The target is a DUF1330 domain-containing protein from Actinomycetes, possibly just one domain of it.

Target sequence: MSKGYVIFTEKISDSDALAAYSAAAVPSVIAAGGTAIIAGPPHLVAEGNWHGDITVVLEFESVATANAWYTGPDYQAVIAQRHEAATSNVVILEGFTPPTLA

The starting binder is a nanobody: EVQLQASGGGLVQAGGSLRLSCAASRSISRFLRLGWYRQAPGKQRELVASIILGALKNYPDSVKGRFAISRDNAENTVYLQMNSLKPEDTAVYYCNTKGFTGEQFWGQGTQVTVSS

In silico complex, binder last:
Amino acid sequence: MSKGYVIFTEKISDSDALAAYSAAAVPSVIAAGGTAIIAGPPHLVAEGNWHGDITVVLEFESVATANAWYTGPDYQAVIAQRHEAATSNVVILEGFTPPTLA
Amino acid sequence: EVQLQASGGGLVQAGGSLRLSCAASRSISRFLRLGWYRQAPGKQRELVASIILGALKNYPDSVKGRFAISRDNAENTVYLQMNSLKPEDTAVYYCNTKGFTGEQFWGQGTQVTVSS
């Protein structure tokens, strides 16, 4: 089963509020079996325009688990805190398992 | 603008324990990442523990189960508890913070020496 990913790009309006939101949201990520694999500003914007001051990538065991976490009551209870702290783009993506070479 | 003071290093026999402390000059509750790194002679600096997004703890396999990162927000201090120490843990240990806007701060290193 392929992993599920949730990618946030956050244009920060209140960094203290964003930190408070993050601390409040992380228990719901852990309870869903998720983890953060990327969190921070872009090292380099090599081409084009990149939205946000930071990018966060969460990894879950599946896209179904990622969607269940995002829409679930524990995360939804704190989502307004993120909206107050930053303007965000959020996408849920399915990963893939690289094929085994014969 | 953030001062970090690492302490608690020293000489210890293999199998022993040490607790490192890193005191910050301002609140640590607001950092994206709090971390401990080490560098042994002739090797690259490597991460040994971090707290990300306020609560997510991460350890490389080489120390998992033996090292534990923690923090005390009231004292603005980050800790590294090191148990079951091995001679290969001998290194200079550094603490680091990374803010949500990307700024990083490093403490001075503290030497940990583990004798066989």

The site spans a helical stretch of the target, from S15 to I30, and neighbouring strand and loop residues, including T35, A36, A39, P41, I54 and V56. Numbering is sequential along each chain and follows no antibody scheme. All structures are computed, and the effect of each change is inferred from a prediction rather than measured.

## Round 1

L56, in the binder's CDR2, rests against target V26, I30 and A36. What is your call on L56F: keep, cut, or indifferent?

Keep; predicted binding improves. F56 retains those partners and adds target V29 and T35, although binder R30 fits less closely against target D16. The larger ring probably covers this nonpolar patch more fully, and the change carries forward.

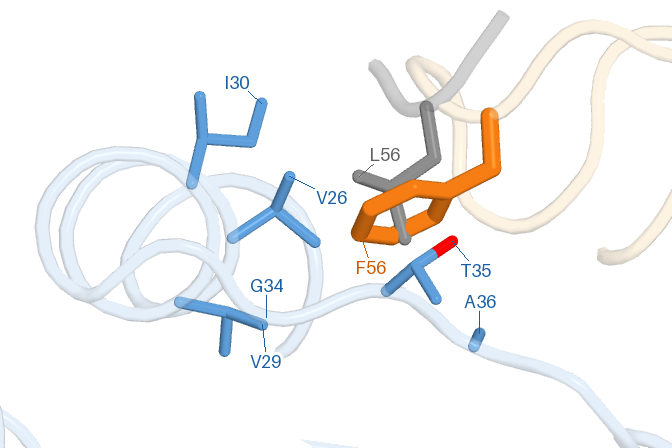
L56F beside target V26, V29, I30, T35 and A36, with the old side chain gray, the new one orange and target residues blue. The close-ups each come from a single predicted structure, whose polar contacts are dashed; the text goes by what most predictions agree on, which may be fewer bonds.

## Round 2

Binder F56 covers that patch, while T101 in CDR3 grazes target I12. Does F56H with T101M weaken binding?

Yes, the prediction is much weaker, with no reliable binding pose. Polar histidine may suit the patch poorly, but the methionine could also contribute.

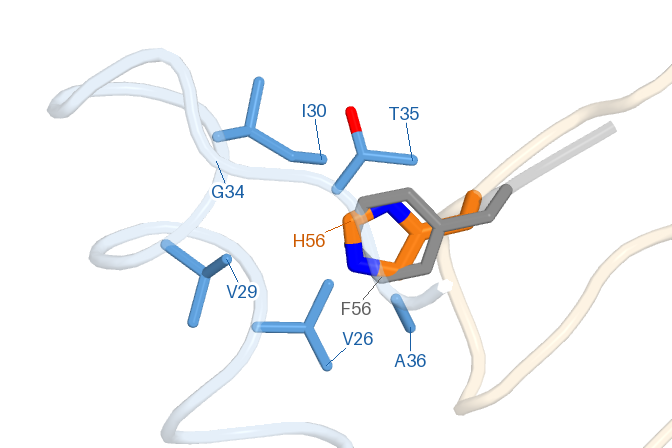
F56H beside target V26, V29, I30 and A36.

## Round 3

Binder A55 in CDR2 brushes target V26 and I30, and F100 in CDR3 meets target L18 and A19. Would you keep an A55G, F100W variant or drop it?

Keep it; modelled binding improves. W100 additionally reaches target S15, S22 and I54, while G55 stays peripheral. Binder L53 gains a backbone hydrogen bond to target S22 and contact with target V56. The broader ring may fill more space, and glycine may let CDR2 settle. Both changes carry forward, their shares unresolved.

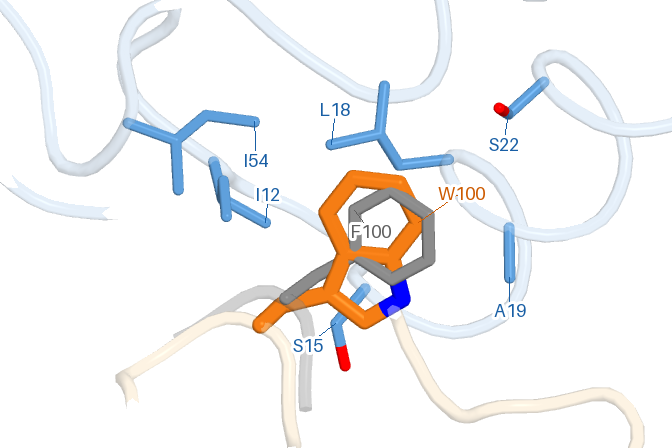
F100W beside target S15, L18, A19, S22 and I54.

## Round 4

Binder F56 lies against target V26, V29 and I30. Suppose F56K were present: would the nanobody become a poorer binder?

Yes, a far poorer one is predicted, and no dependable pose emerges. Burying a charge among these nonpolar side chains is probably costly.

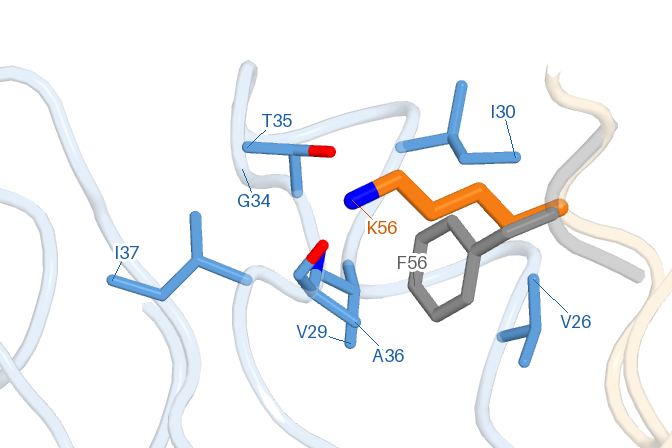
F56K, laid onto the earlier design's pose, beside target V26, V29 and I30.

## Round 5

L32, in the binder's CDR1, sits against target A39. With L32K, is binding tightened or loosened?

Greatly loosened, by the look of the model. K32 still touches A39 and even hydrogen-bonds to its backbone, but binder L53 loses target V56. The new bond probably cannot repay the cost of taking lysine out of water.

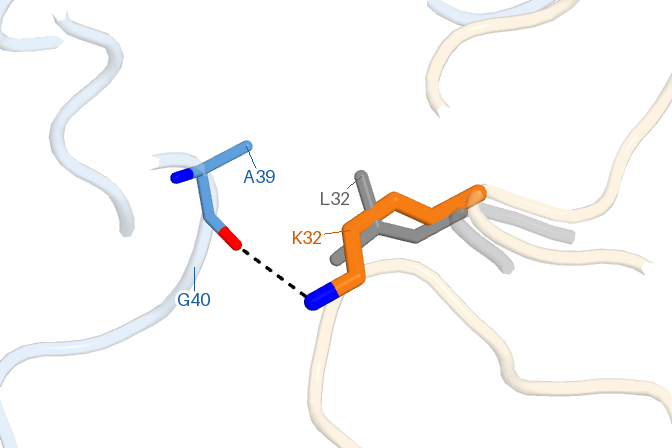
L32K beside target A39 and G40.

## Round 6

Binder S29 in CDR1 just reaches target A19, and G54 in CDR2 skims target S22 and A23. Can you tell whether S29Y with G54Y compromises binding?

Yes, predicted binding is badly compromised. Y29 meets target D16, A19 and A20, hydrogen-bonding to the A20 backbone, and Y54 meets target A19, S22 and A23. However, target S22 loses its hydrogen bond with binder L53 and its contact with W100. The added bulk seems to displace better interactions.

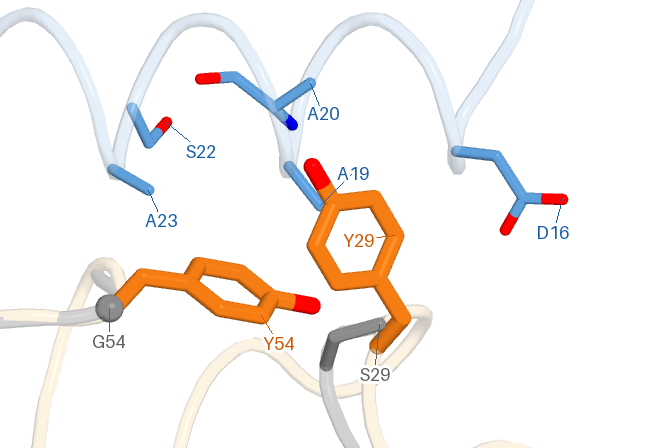
S29Y and G54Y beside target D16, A19, A20, S22 and A23.

## Round 7

The binder's F56 covers the patch around target V26, and its W100 spans target S15, L18, A19, S22 and I54. Is F56L with W100F one to keep, cut, or shrug at?

Cut; computed binding worsens sharply. The smaller side chains give up target T35, S15 and S22, and binder L53 loses its hydrogen bond, though binder K98 picks up target P41. Reduced coverage is the likely cause.

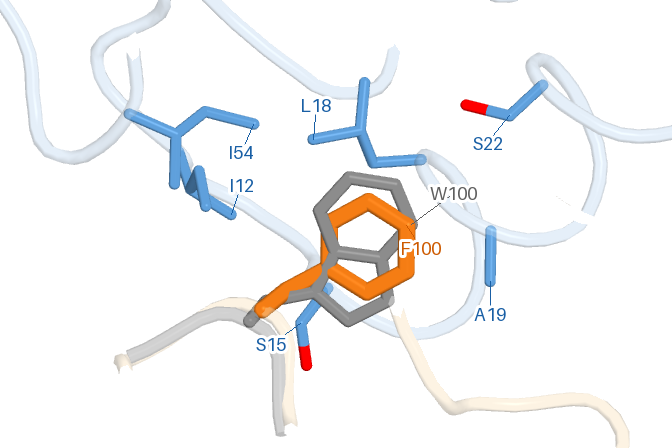
W100F beside target S15, L18, A19, S22 and I54.

## Round 8

Binder L53 has its backbone hydrogen bond to target S22 and touches target A39 and V56, while G55 brushes target V26 and I30. Does L53M with G55P weaken binding?

Yes, a large drop is predicted. M53 keeps the nonpolar contacts but loses the hydrogen bond, P55 presses on target V26, and binder I52 gains target A36, I37 and I38. Rigid proline may reshape the loop, though its effect is not isolated.

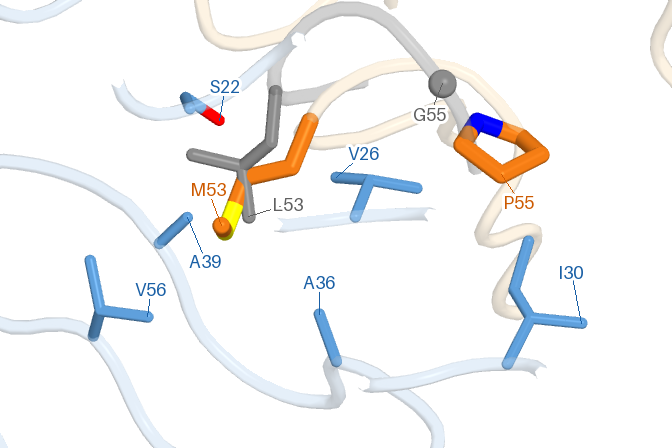
L53M and G55P beside target S22, V26, A39 and V56.

## Round 9

Binder G54 lies at the edge of target S22 and A23, and F56 occupies the nonpolar patch. Would you keep or drop a G54Y, F56S variant?

Drop it; expected binding suffers heavily, and the nanobody cannot be placed with confidence. Serine probably leaves the patch uncovered, while tyrosine may crowd the helix.

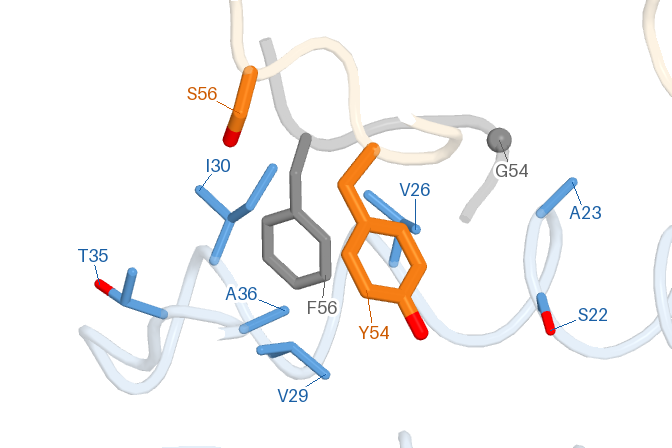
F56S and G54Y beside target S22, A23, V26 and I30.

## Round 10

Binder R30 in CDR1 forms a salt bridge with target D16, and F56 reaches from target V26 across to A36. With R30T and F56L present, would this be a poorer binder?

Yes, a poorer one in the prediction. T30 only grazes target D16 and A19, and L56 holds just target V26 and I30. Either the missing salt bridge or the thinner packing could be responsible.

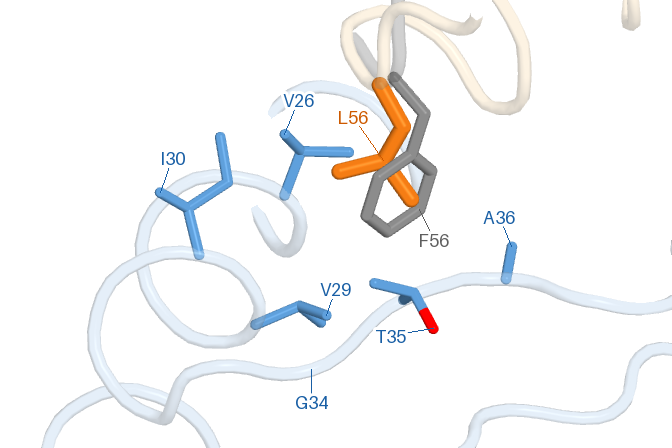
F56L beside target V26, V29, I30, T35 and A36.

## Round 11

Binder R30 pairs with target D16, and L32 leans on target A39. With R30V and L32V, is binding tightened or loosened?

Much loosened, going by the prediction. The salt bridge disappears, and both valines make only glancing contact, probably because they are too short.

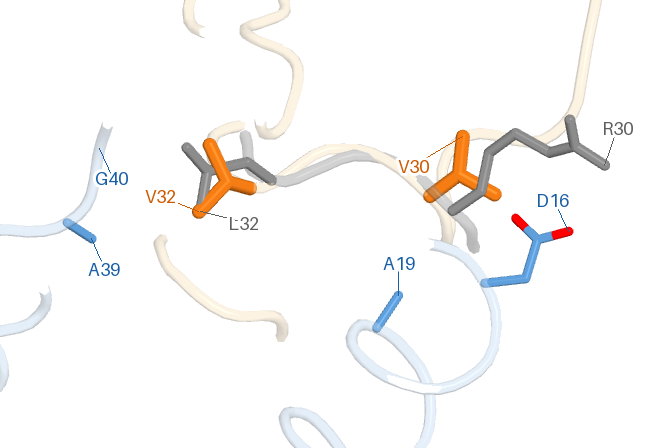
R30V and L32V beside target D16, A19, A39 and G40.

## Round 12

Target A39 is again the partner of binder L32. Would you say L32I compromises binding?

No, predicted binding is about the same. I32 still contacts A39, suggesting that a nonpolar side chain of leucine's size is enough. The best design so far retains L32.

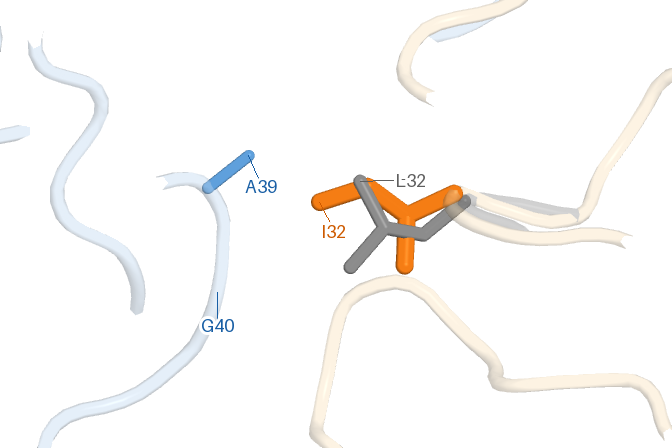
L32I beside target A39 and G40.

## Round 13

Binder I52 in CDR2 lightly touches target A39, while L53 engages target S22, A39 and V56. What is your call on I52G with L53Y: keep, cut, or indifferent?

Cut; modelled binding is far worse, with no trustworthy pose. Glycine may remove support from the loop, or tyrosine may be too large for leucine's space.

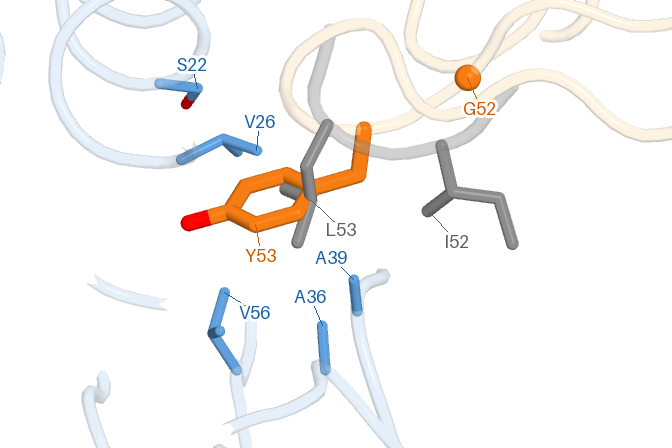
L53Y and I52G beside target S22, A39 and V56.

## Round 14

Binder F56 contacts target V26, V29, I30, T35 and A36. Does F56Y, which adds only a hydroxyl, weaken binding?

Yes, and the predicted loss is large. Y56 touches the same residues, so the contacts do not explain it. The hydroxyl may be buried without a hydrogen-bonding partner.

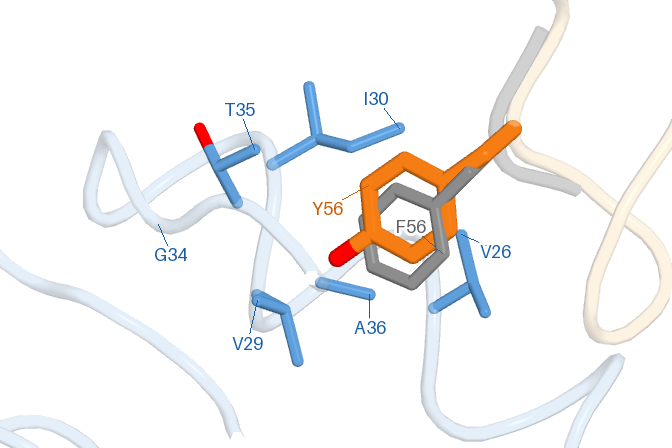
F56Y beside target V26, V29, I30, T35 and A36.

## Round 15

Binder R30 offsets the charge of target D16, and F56 fills the patch around target V26. Would you keep an R30E, F56L variant or drop it?

Drop it; computed binding suffers. E30 puts a negative charge near D16, and L56 loses target T35 and A36. Either could hurt. The decline here and in round 10 is milder than in round 7, which also includes F56L, hinting that W100 matters more than R30.

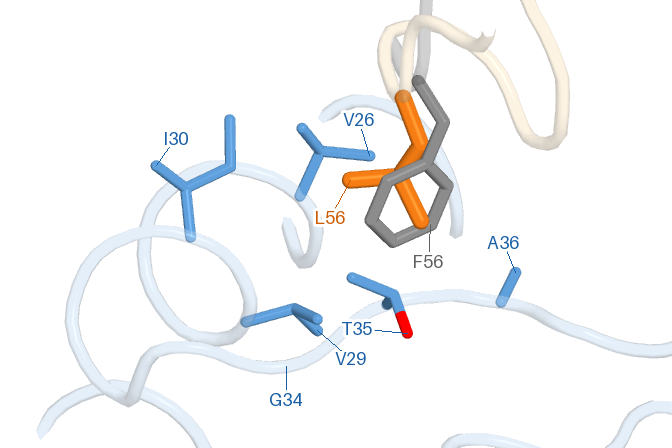
F56L beside target V26, V29, I30, T35 and A36.

## Round 16

Binder I52 makes only slight contact with target A39. Suppose I52F were present: would the nanobody bind more poorly?

Yes, far more poorly by prediction, and its placement becomes uncertain. Although isoleucine makes little contact, its position may lack room for a ring.

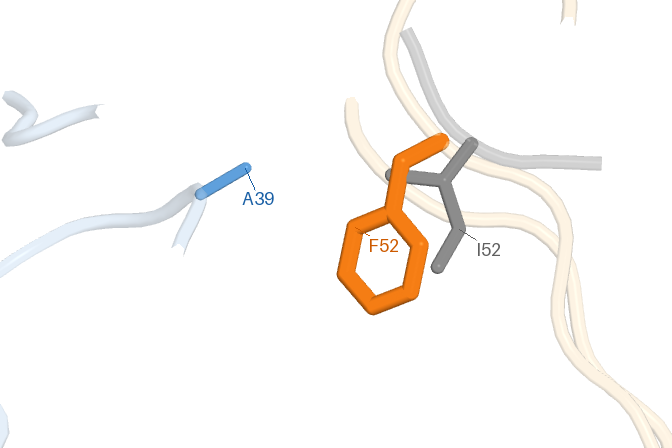
I52F beside target A39.

## Round 17

T101 and G102, in the binder's CDR3, both skim target P41. With T101H and G102F, is binding tightened or loosened?

Tightened, by the look of the model. F102 settles against target G40, P41, D53 and I54, while H101 only brushes target S15 and binder L32 loses target A39. The new phenyl ring is the likelier contributor, but neither change is tested alone. Both carry forward.

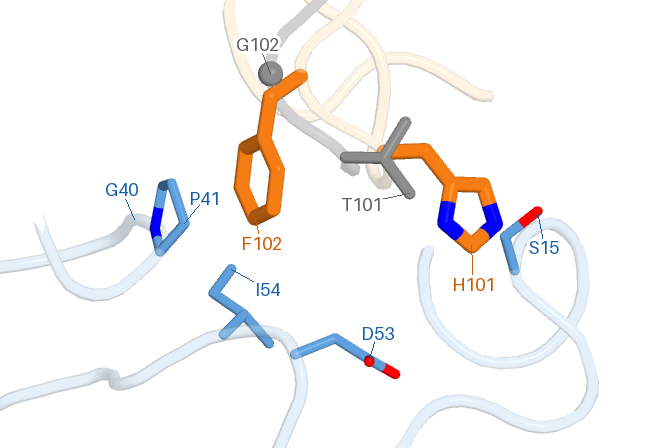
G102F and T101H beside target S15, G40, P41, D53 and I54.

## The resulting design

The best design overall comes from round 17 and carries A55G, L56F, F100W, T101H and G102F. It is predicted to bind far better than the starting nanobody, with a confidently modelled interface.

Final sequence: EVQLQASGGGLVQAGGSLRLSCAASRSISRFLRLGWYRQAPGKQRELVASIILGGFKNYPDSVKGRFAISRDNAENTVYLQMNSLKPEDTAVYYCNTKGWHFEQFWGQGTQVTVSS

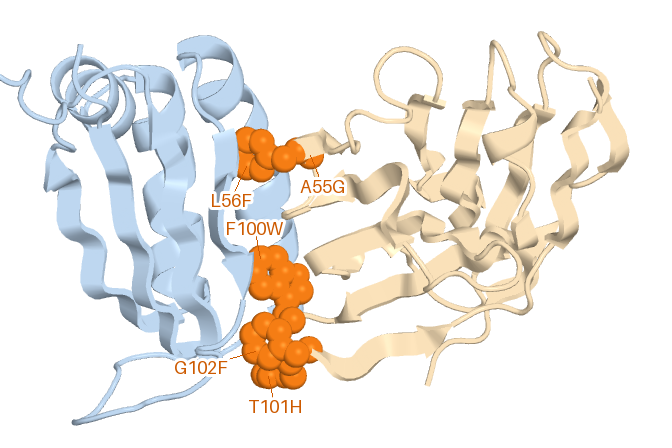
The whole final complex, with the target pale blue, the binder pale orange and side chains that differ from the start as orange spheres.

## What this target wants

The predictions favor aromatic side chains on largely nonpolar surfaces. The clearest case is phenylalanine at binder position 56, against target V26, V29, I30, T35, A36 and, in the final design, L58. Leucine does less well there, and tyrosine and lysine far less well. Tryptophan at 100, between the target's helix and I54, and phenylalanine at 102, by target P41, are also favored, though each arrives with a companion change.

Medium-sized aliphatic residues appear to support these rings: leucine or isoleucine at binder position 32, isoleucine at 52 by target A39, and leucine at 53 with its backbone hydrogen bond to target S22. Arginine at 30 complements target D16, although its separate value is untested.

The predictions disfavor lysine at binder position 32, polar groups at 56 and phenylalanine at 52. Paired changes that bring tyrosine to 29, 53 or 54, or proline to 55, also fare badly. Added contacts seem to help only when the main existing ones survive.